# Meeting a phenylalanine on a strand: binder design against a spore germination protein

A phenylalanine in the middle of a strand is the landmark of this site. The target is a spore germination protein from Peribacillus, and the sequence shown may be one domain of it. The binder is a small protein of strands and a helix. All the structures and binding verdicts below are computed; none comes from an experiment.

Target sequence: MFKKTKKQPSKQNSKIEKSEHLIIKSENDIKEIFHNSEDVFFQSSLYRDESPIKITLIGCDGLIDTELLNNLVFEGLSLFFEKHPRGALKIDDIKDSLHLPHLADVNTKEELFADIYSGKLLIYFEGYNYLVSTNIANRPQRTPEETTTEVTIKGPRDNS

Starting binder sequence: PPRRRYRLVVHVSREGNRYNVRLRLYDENGKLVAYNELDYPIKAPRLAALIIKRMFREVERAAQ

The predicted pose of the binder on its target:
Amino acid sequence: MFKKTKKQPSKQNSKIEKSEHLIIKSENDIKEIFHNSEDVFFQSSLYRDESPIKITLIGCDGLIDTELLNNLVFEGLSLFFEKHPRGALKIDDIKDSLHLPHLADVNTKEELFADIYSGKLLIYFEGYNYLVSTNIANRPQRTPEETTTEVTIKGPRDNS
Amino acid sequence: PPRRRYRLVVHVSREGNRYNVRLRLYDENGKLVAYNELDYPIKAPRLAALIIKRMFREVERAAQ
């Protein structure tokens, strides 16, 4: 026990509060973060035969590439746990042996939202307080018009 | 027939605009040997179909 103290998270808000590390104790904490999101899915399963470890995948429908999910993520997790069938997981082993594209730690709520809404898939290791993302975004077929629109009002400026 | 010693329980439910599908595989002693769950938005049927099919394959593999 010990973690003491950080008990004052709410005290501050402001940008610092948005940048502080997330504490995710279970899949349910992630579901609460996305409770108003109608495009986010959660898939979870157990890996290993003895002392199973629950892994939860979180992603935004329409933004992820479903072939990469099937061919890289599910298979990569399967291969990883074949090589690590027992014992406590080590974070270095995950980073070194889970061969997924652009694997990165997710440590703040701002990162979590940016990643999932840019087509990255989140992977949560239950029991280890460890959340990562991998980029499996689908590709647009063509460049979107961009859009932007800022309607410029050019009026009065002199010429430049 | 070697596999009759497993029991697969499938639960499907809906809450609002979301569906939940859970697969639990138990061996002959009642031990849970595979678990897969998908919680997804009702408007995502193609994603769901792909993932659910994979979930069934994983449960079948665990029963081997």
């Amino acid at each position: 026990m010990f973690k003491k103290t950080k008990k004052q998270p709410s005290k501050q808000n402001s940008k610092i509060e948005k940048s502080e590390h997330l504490i995710i104790k279970s899949e349910n904490d992630i579901k609460e973060i996305f409770h108003n999101s109608e495009d986010v899915f959660f898939q979870s399963s157990l890996y290993r035969d003895e002392s199973p470890i629950k892994i939860t995948l979180i992603g935004c429908d329409g933004l992820i590439d479903t072939e990469l999910l099937n061919n890289l993520v599910f298979e990569g997790l399967s291969l990883f746990f074949e090589k690590h069938p027992r014992g406590a997981l080590k974070i270095d082993d995950i980073k070194d042996s889970l061969h997924l594209p652009h694997l990165a730690d997710v440590n703040t709520k701002e990162e979590l939202f940016a990643d999932i809404y840019s087509g990255k898939l989140l992977i949560y290791f239950e029991g280890y307080n460890y959340l990562v993302s991998t980029n499996i975004a689908n590709r647009p077929q063509r460049t979107p018009e961009e859009t932007t629109t800022e309607v410029t009002i050019k009026g009065p400026r002199d010429n430049s | 027939p070697p596999r009759r010693r497993y029991r697969l329980v499938v639960h499907v439910s809906r809450e609002g605009n979301r569906y939940n599908v859970r697969l639990r595989l138990y061996d002959e002693n009642g031990k849970l040997v595979a678990y897969n769950e998908l919680d997804y938005p009702i408007k995502a049927p193609r994603l769901a179909a792909l993932i659910i099919k994979r979930m069934f394959r994983e449960v079948e593999r665990a029963a081997q």

The landmark is the target's Phe41. In the starting model, the binder's third strand pairs with the target strand that carries it, while the binder's helix covers Phe41 and reaches the target's Leu69, Asn70 and Glu75. Each mutant below changes the binder only and is compared with the current lead, the best design so far.

## The paired strands

Does the Asn36→His/Glu58→Gln mutant bind the target more or less avidly than the starting design? More avidly, by prediction, so both changes are carried forward. On the third strand, Asn36 hydrogen-bonds to the target's Gln43; His36 instead hydrogen-bonds to Ser45 and packs against it. On the helix, Glu58 has no steady contact, and Gln58 only grazes Ser78. The larger, still polar histidine may suit Ser45, but the two changes are not separated.

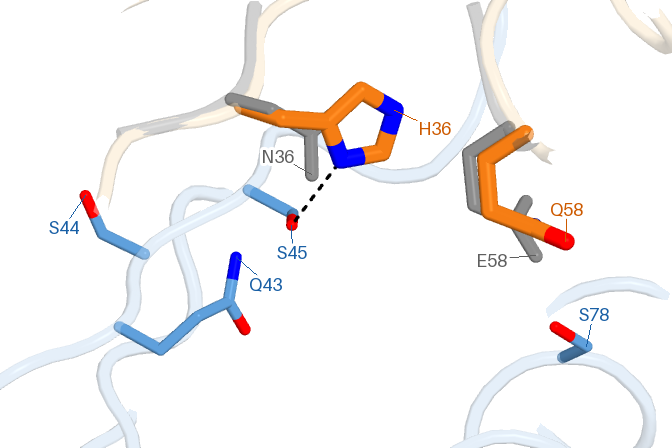
Asn36→His and Glu58→Gln near the target's Gln43, Ser44, Ser45 and Ser78, with old side chains gray, new ones orange and target residues blue. Dashes in these pictures mark polar contacts in a single prediction; some don't hold up in repeat predictions, and the text doesn't count them.

After Arg18→Tyr/Pro41→Asp, does binding to the target go down? Yes, far down in the prediction, and the lead stays as it was. Arg18, on the second strand, hydrogen-bonds through its side chain to the backbone of the target's Val40. Pro41 packs against Glu38, Asp39 and Phe41. The mutant has no reliable modelled placement, so its new contacts can't be read. Asp41 probably adds repulsion, since it brings negative charge towards the target's Glu38 and Asp39.

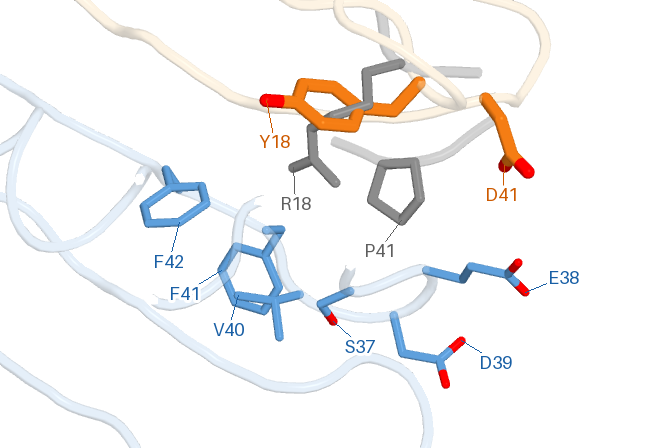
Pro41→Asp and Arg18→Tyr laid onto the earlier design's pose, near the target's Ser37 to Phe42.

Would Glu37→Leu/Pro41→Leu strengthen the binder's grip? No, the predicted grip is far weaker, and the lead is kept. Glu37 pairs backbone to backbone with the target's Ser44, and Pro41 packs as before. The model finds no trustworthy pose for the mutant. Leucine has a backbone too, and Leu41 is still greasy, so the known contacts don't explain so large a loss.

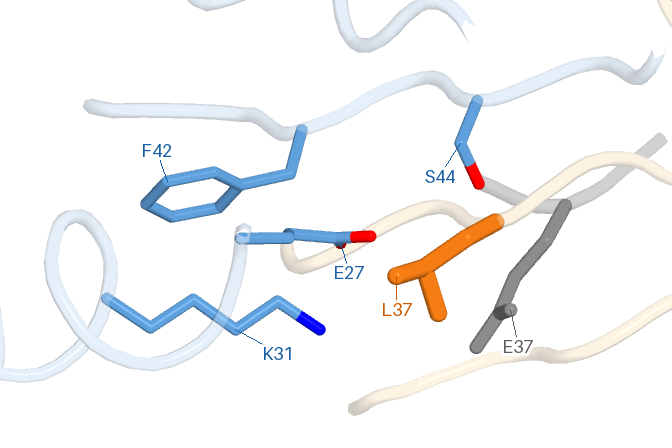
Glu37→Leu laid onto the earlier design's pose, near the target's Glu27, Lys31, Phe42 and Ser44.

Is the interaction likely to be reinforced by Leu38→Ser/Asp39→Met? No, it is predicted to be badly undermined, and the lead stands. Leu38 packs on the target's Phe41 and Gln43. Asp39 forms a salt bridge with the target's Lys31 and pairs through its backbone with Phe42. Docking becomes uncertain in the mutant. A likely reason is that serine offers little greasy surface to Phe41, and methionine has no charge to answer Lys31.

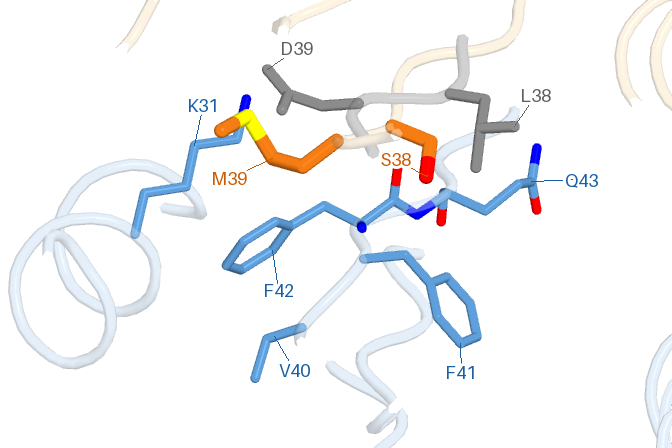
Asp39→Met and Leu38→Ser laid onto the earlier design's pose, near the target's Lys31 and Val40 to Gln43.

## The helix face

Is the Arg54→Thr/Met55→Thr mutant predicted to improve on the current lead? No, it is a large step backward and is set aside. Arg54 packs on the target's Phe74 and forms a salt bridge with Glu75; Thr54 keeps only the packing. Met55 grazes Gln43, and Thr55 loses even that. Elsewhere, Leu38 and Ile51 let go of Phe41, and Ile51 also leaves Leu69. The shorter threonines probably fill less of the space against the target.

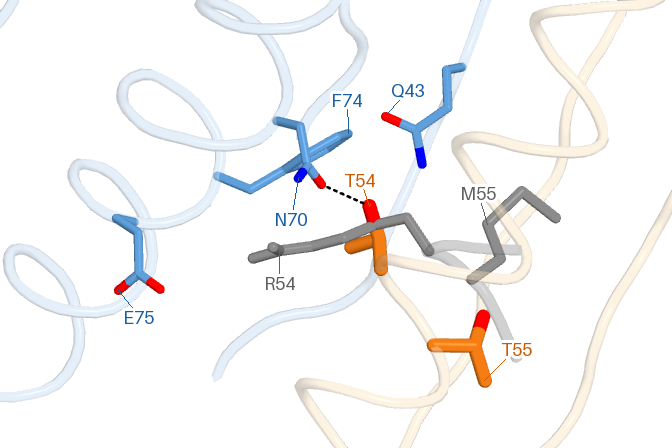
Arg54→Thr and Met55→Thr near the target's Gln43, Asn70, Phe74 and Glu75.

What does Ile51→Val/Arg54→Glu do to target engagement? Probably nothing much: it is predicted to be about level, and the lead is unchanged. Ile51 packs on the target's Phe41 and Leu69, while Val51 makes only light contact with Gln43, Thr66, Leu69 and Asn70. Glu54 gives up the salt bridge with Glu75 but packs on Asn70 and Phe74, and Leu50 gains a backbone hydrogen bond to Asn70. These gains may offset the losses, though a negative charge near Glu75 would not be an obvious choice.

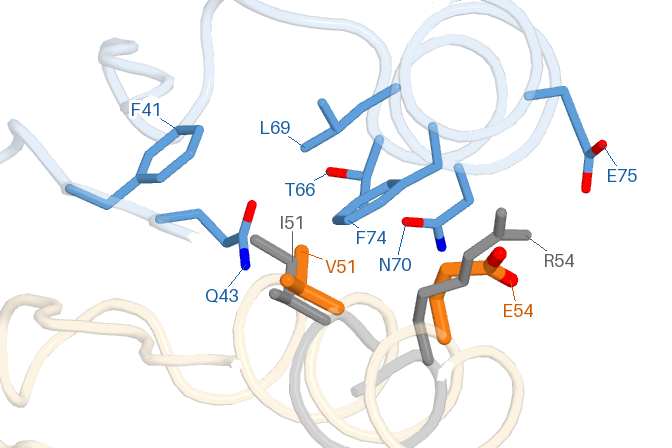
Ile51→Val and Arg54→Glu near the target's Phe41, Gln43, Thr66, Leu69, Asn70, Phe74 and Glu75.

Does the Arg18→Leu/Leu47→Val mutant bind more or less avidly than the current lead? Far less avidly, by prediction, and it is dropped. Arg18 holds the backbone of the target's Val40, and Leu47, on the helix, packs on Phe41 and Asp61. No dependable complex is modelled for the mutant. Leucine's side chain cannot hydrogen-bond as arginine's does, which may account for part of the loss; the share due to Val47 is unknown.

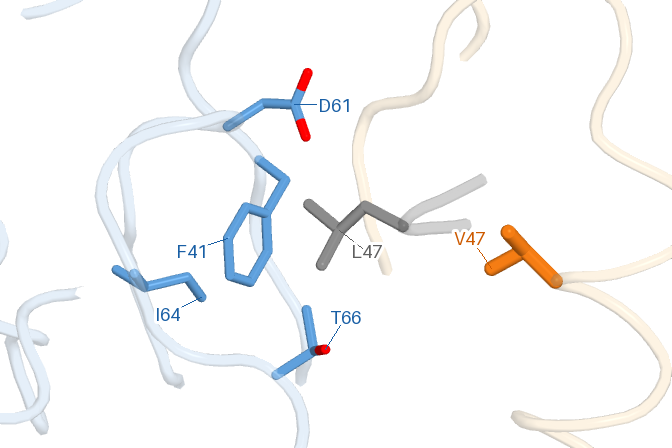
Leu47→Val laid onto the earlier design's pose, near the target's Phe41, Asp61, Ile64 and Thr66.

## The strand ends and the loop

After Tyr35→Leu/Gln58→Lys, does binding go up? No, it is predicted to go far down, and the lead remains. Tyr35 pairs backbone to backbone with the target's Leu46 and packs on it, while Gln58 only grazes Ser78. The mutant's position on the target can't be trusted. Leucine keeps the greasy character but loses the broad aromatic ring, which may be what Leu46 needs.

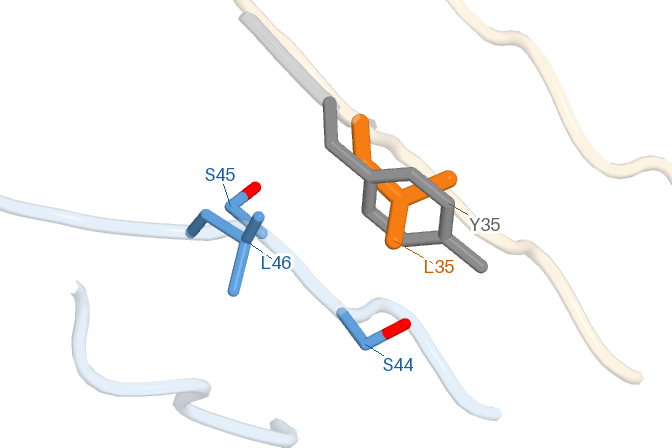
Tyr35→Leu laid onto the earlier design's pose, near the target's Ser44, Ser45 and Leu46.

Would Tyr40→Phe/Ala44→Met strengthen the grip? No, predicted binding stays roughly where it was, and so does the lead. Residue 40 lightly touches the target's Phe41 as either tyrosine or phenylalanine. In the loop, Ala44 packs on Asp61, and the larger Met44 packs on both Asp61 and Phe41. That extra contact brings no predicted gain, and the contacts don't show why.

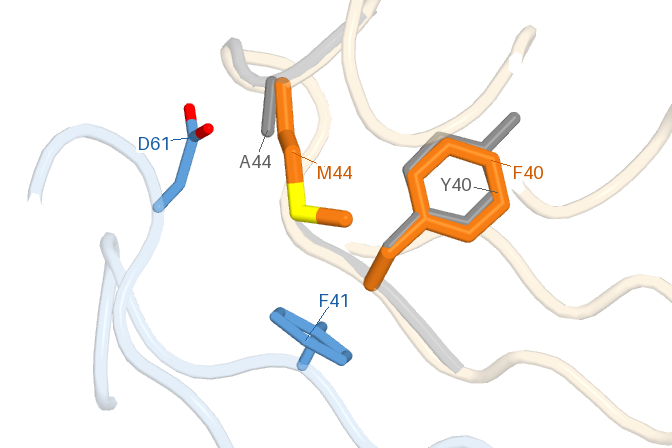
Ala44→Met and Tyr40→Phe near the target's Phe41 and Asp61.

Is the interaction likely to be reinforced by Tyr40→Val/Lys43→Arg? Yes, it is predicted to be plainly better, and both changes join the lead. Val40 packs on the target's Phe41, which Tyr40 only brushed. Arg43 keeps the salt bridges to Glu38 and Asp39. Arg54 also gains a hydrogen bond to Asn70, while Leu38 loses its packing on Phe41. A small greasy side chain beside Phe41 is a plausible reason, though the changes came together.

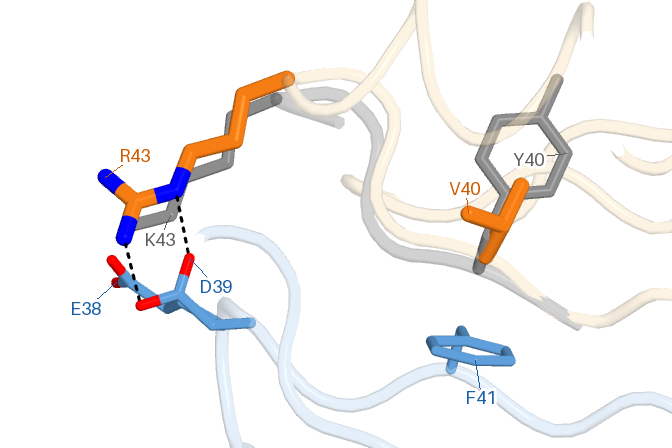
Lys43→Arg and Tyr40→Val near the target's Glu38, Asp39 and Phe41.

## The outer charges

Is the Lys31→Asn/Arg61→His mutant predicted to be an improvement on the current lead? No, it is a plain step backward and is not kept. The binder's Lys31, in a loop, forms a salt bridge with the target's Asp49, and Arg61, near the end of the helix, forms one with Glu75. Both disappear, and Arg54 stops packing on Glu75. Asparagine is neutral and histidine mostly so, which probably explains the weaker pairing.

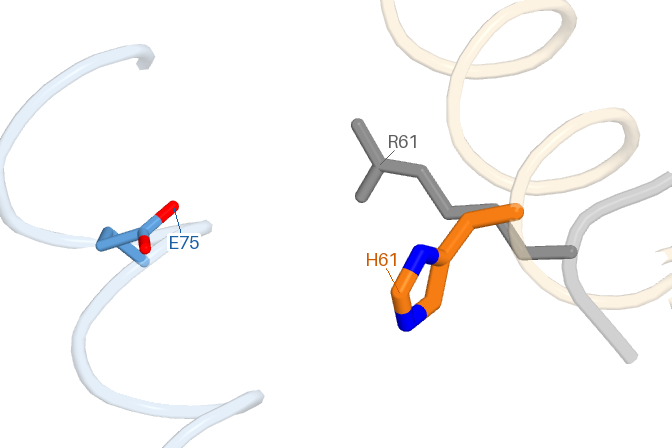
Arg61→His near the target's Glu75.

What does His36→Gln/Leu47→His do to engagement? It probably becomes much weaker, and the lead is retained. His36 hydrogen-bonds to the target's Ser45 and packs on it; Leu47 packs on Phe41 and Asp61. The prediction no longer settles on one arrangement. Putting a polar histidine where leucine meets Phe41 is a likely cost, but Gln36 may contribute too.

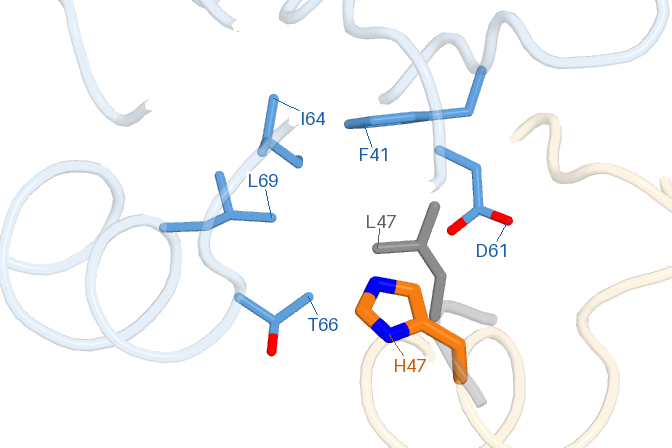
Leu47→His laid onto the earlier design's pose, near the target's Phe41, Asp61, Ile64, Thr66 and Leu69.

Does the Glu37→Asn/Ala44→Pro mutant bind more or less avidly than the current lead? Far less avidly, by prediction, so the lead holds. Glu37 pairs through its backbone with the target's Ser44, and Ala44 packs on Asp61. The modelled docking is unreliable. Asparagine removes a negative charge, as leucine did here, yet the lead's contacts show no clear role for that charge, so the cause stays open.

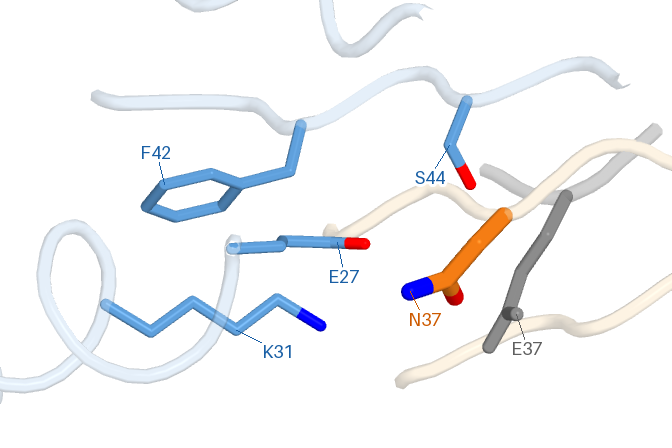
Glu37→Asn laid onto the earlier design's pose, near the target's Glu27, Lys31, Phe42 and Ser44.

After Arg43→Lys/Leu50→Glu, does binding go down? No, it is predicted to stay about level, and the lead is not replaced. Lys43 keeps the salt bridge to the target's Asp39 and packs on Glu38. Leu50 gives up its packing on Thr66, and Glu50 makes a backbone hydrogen bond to Asn70. Arg54 trades its hydrogen bond to Asn70 for packing, and Arg18 loses its hold on the backbone of Ser37. Lysine's retained positive charge probably helps.

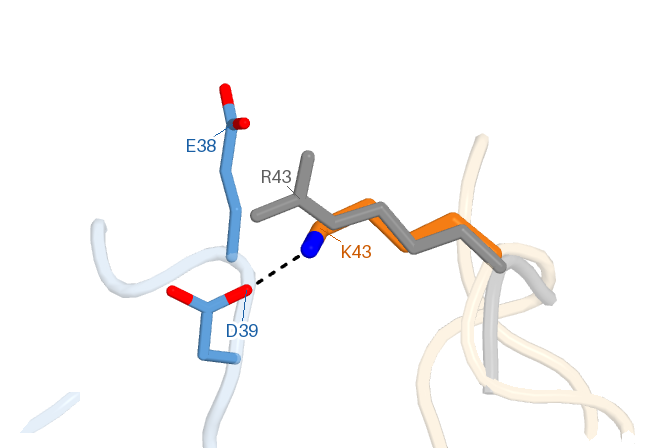
Arg43→Lys near the target's Glu38 and Asp39.

## The anchoring arginines and their neighbours

Would Arg18→Phe/Met55→Gln strengthen the grip? No, it is predicted to weaken it greatly, and the lead stays. In this lead, Arg18's side chain hydrogen-bonds to the backbone of both Ser37 and Val40 of the target; Met55 merely grazes Gln43. The mutant has no convincing pose. Phenylalanine's side chain cannot form hydrogen bonds like arginine's, a likely part of the loss.

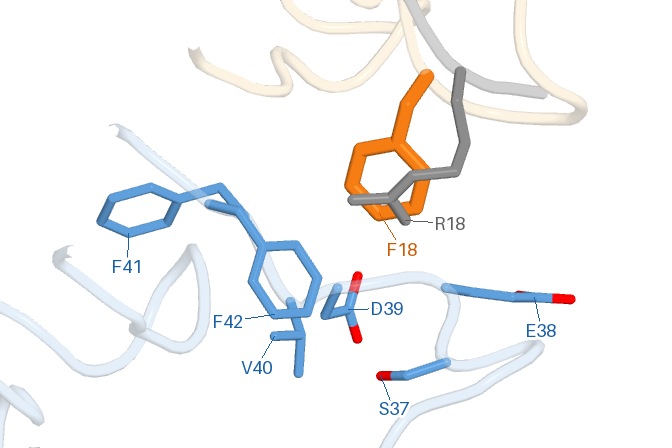
Arg18→Phe laid onto the earlier design's pose, near the target's Ser37 to Phe42.

Is the interaction likely to be reinforced by Arg54→Ile/Gln58→Met? No, it is predicted to be severely undermined, and the lead is untouched. Arg54 hydrogen-bonds to the target's Asn70, including its backbone, packs on Phe74 and Glu75, and forms a salt bridge with Glu75. Gln58 barely meets Ser78. The mutant can't be placed with confidence. Isoleucine is shorter and uncharged, so it probably cannot stand in for arginine.

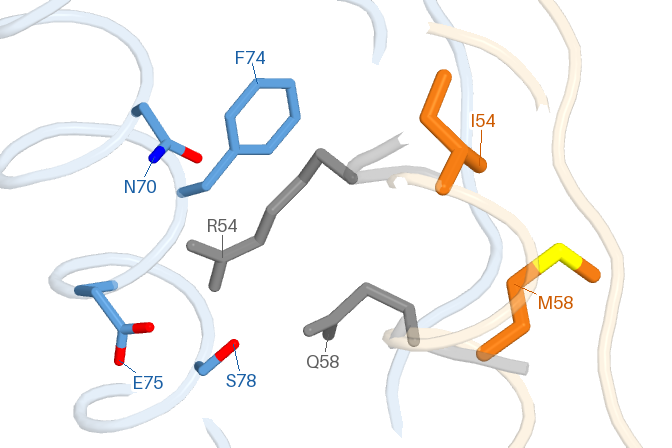
Arg54→Ile and Gln58→Met laid onto the earlier design's pose, near the target's Asn70, Phe74, Glu75 and Ser78.

Is the Leu38→His/Arg43→Tyr mutant predicted to improve on the current lead? No, it falls far behind and is discarded. Leu38 packs on the target's Gln43, and Arg43 forms salt bridges with Glu38 and Asp39. Again the model gives no firm placement. Tyrosine lacks the positive charge that both lysine and arginine offer those acids, which may matter here alongside the loss of Leu38.

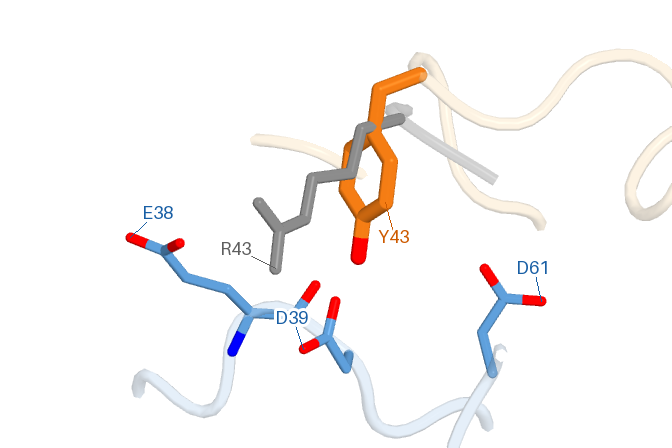
Arg43→Tyr laid onto the earlier design's pose, near the target's Glu38, Asp39 and Asp61.

What does Arg18→Leu/Ile51→Leu do to engagement? It probably becomes much weaker, and the lead survives. Ile51 packs on the target's Phe41, Gln43 and Leu69. In the mutant the binder shifts, and neither new leucine keeps a steady contact. His36 stops packing on Ser45, Leu50 leaves Thr66, and Arg54 loses its hydrogen bond to the backbone of Asn70. Losing Arg18's polar hold may be part of the cause; Leu51 is as greasy as isoleucine.

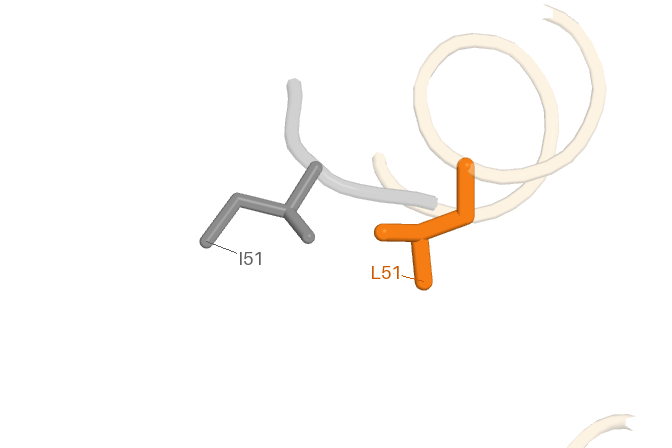
Ile51→Leu, with the old binder laid onto the new pose and no target residue close enough to be drawn.

Does the Arg18→Gln/His36→Leu mutant bind more or less avidly than the current lead? Far less avidly, by prediction, and the lead is kept. Arg18 holds the backbone of the target's Ser37 and Val40, and His36 hydrogen-bonds to Ser45 and packs on it. The mutant's pose is too uncertain to read. Glutamine is polar but shorter and uncharged, and Leu36 cannot hydrogen-bond through its side chain, so either may contribute.

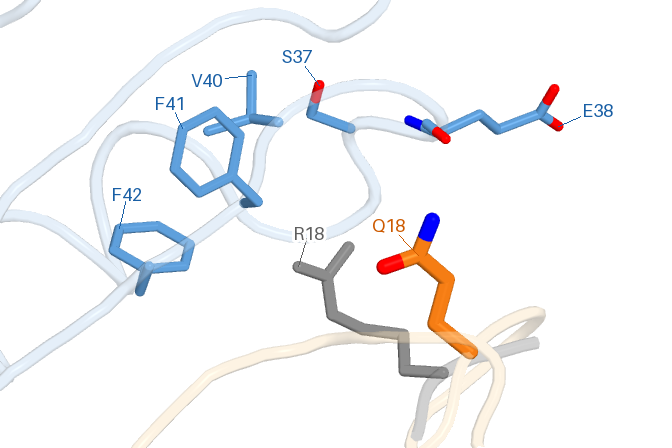
Arg18→Gln laid onto the earlier design's pose, near the target's Ser37, Glu38, Val40, Phe41 and Phe42.

## The best design and what this target wants

The best design overall is the lead carrying His36, Val40, Arg43 and Gln58. It is predicted to bind far better than the starting design.

Final binder sequence: PPRRRYRLVVHVSREGNRYNVRLRLYDENGKLVAYHELDVPIRAPRLAALIIKRMFRQVERAAQ

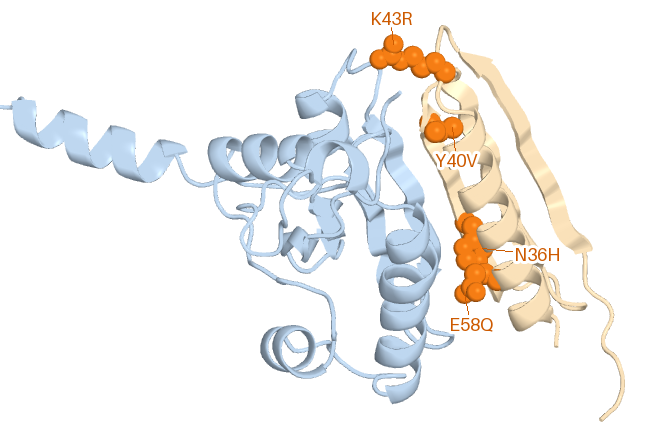
The whole final complex, with the target pale blue, the binder pale orange and the side chains that differ from the start shown as orange spheres.

The predictions favor a greasy surface around the target's Phe41: leucine at 38 and 47, isoleucine or perhaps valine at 51, valine at 40 and proline at 41. Polar or charged replacements at 38, 41 and 47 appear only in mutants that fall far behind, though always with a second change.

They also favor positive charge facing the target's acids. Arginine or lysine at 43 suits Glu38 and Asp39, and Lys31 and Arg61 appear useful against Asp49 and Glu75. Arg18 looks like an anchor: every mutant that replaces it does far worse, although none changes it alone. At 54, arginine is the safest choice; the short threonine and isoleucine accompany large losses, while glutamate came out level alongside Val51.

Along the paired strand, keep Tyr35, His36, Glu37 and Asp39, remembering that the reason for Glu37 is unclear. Positions 44 and 50 look more forgiving, since methionine and glutamate there came out level, but proline at 44 belongs to a failed pair. Position 58 touches little. Above all, avoid placing negative charge beside Glu38 and Asp39, or trading Arg18 for a greasy side chain.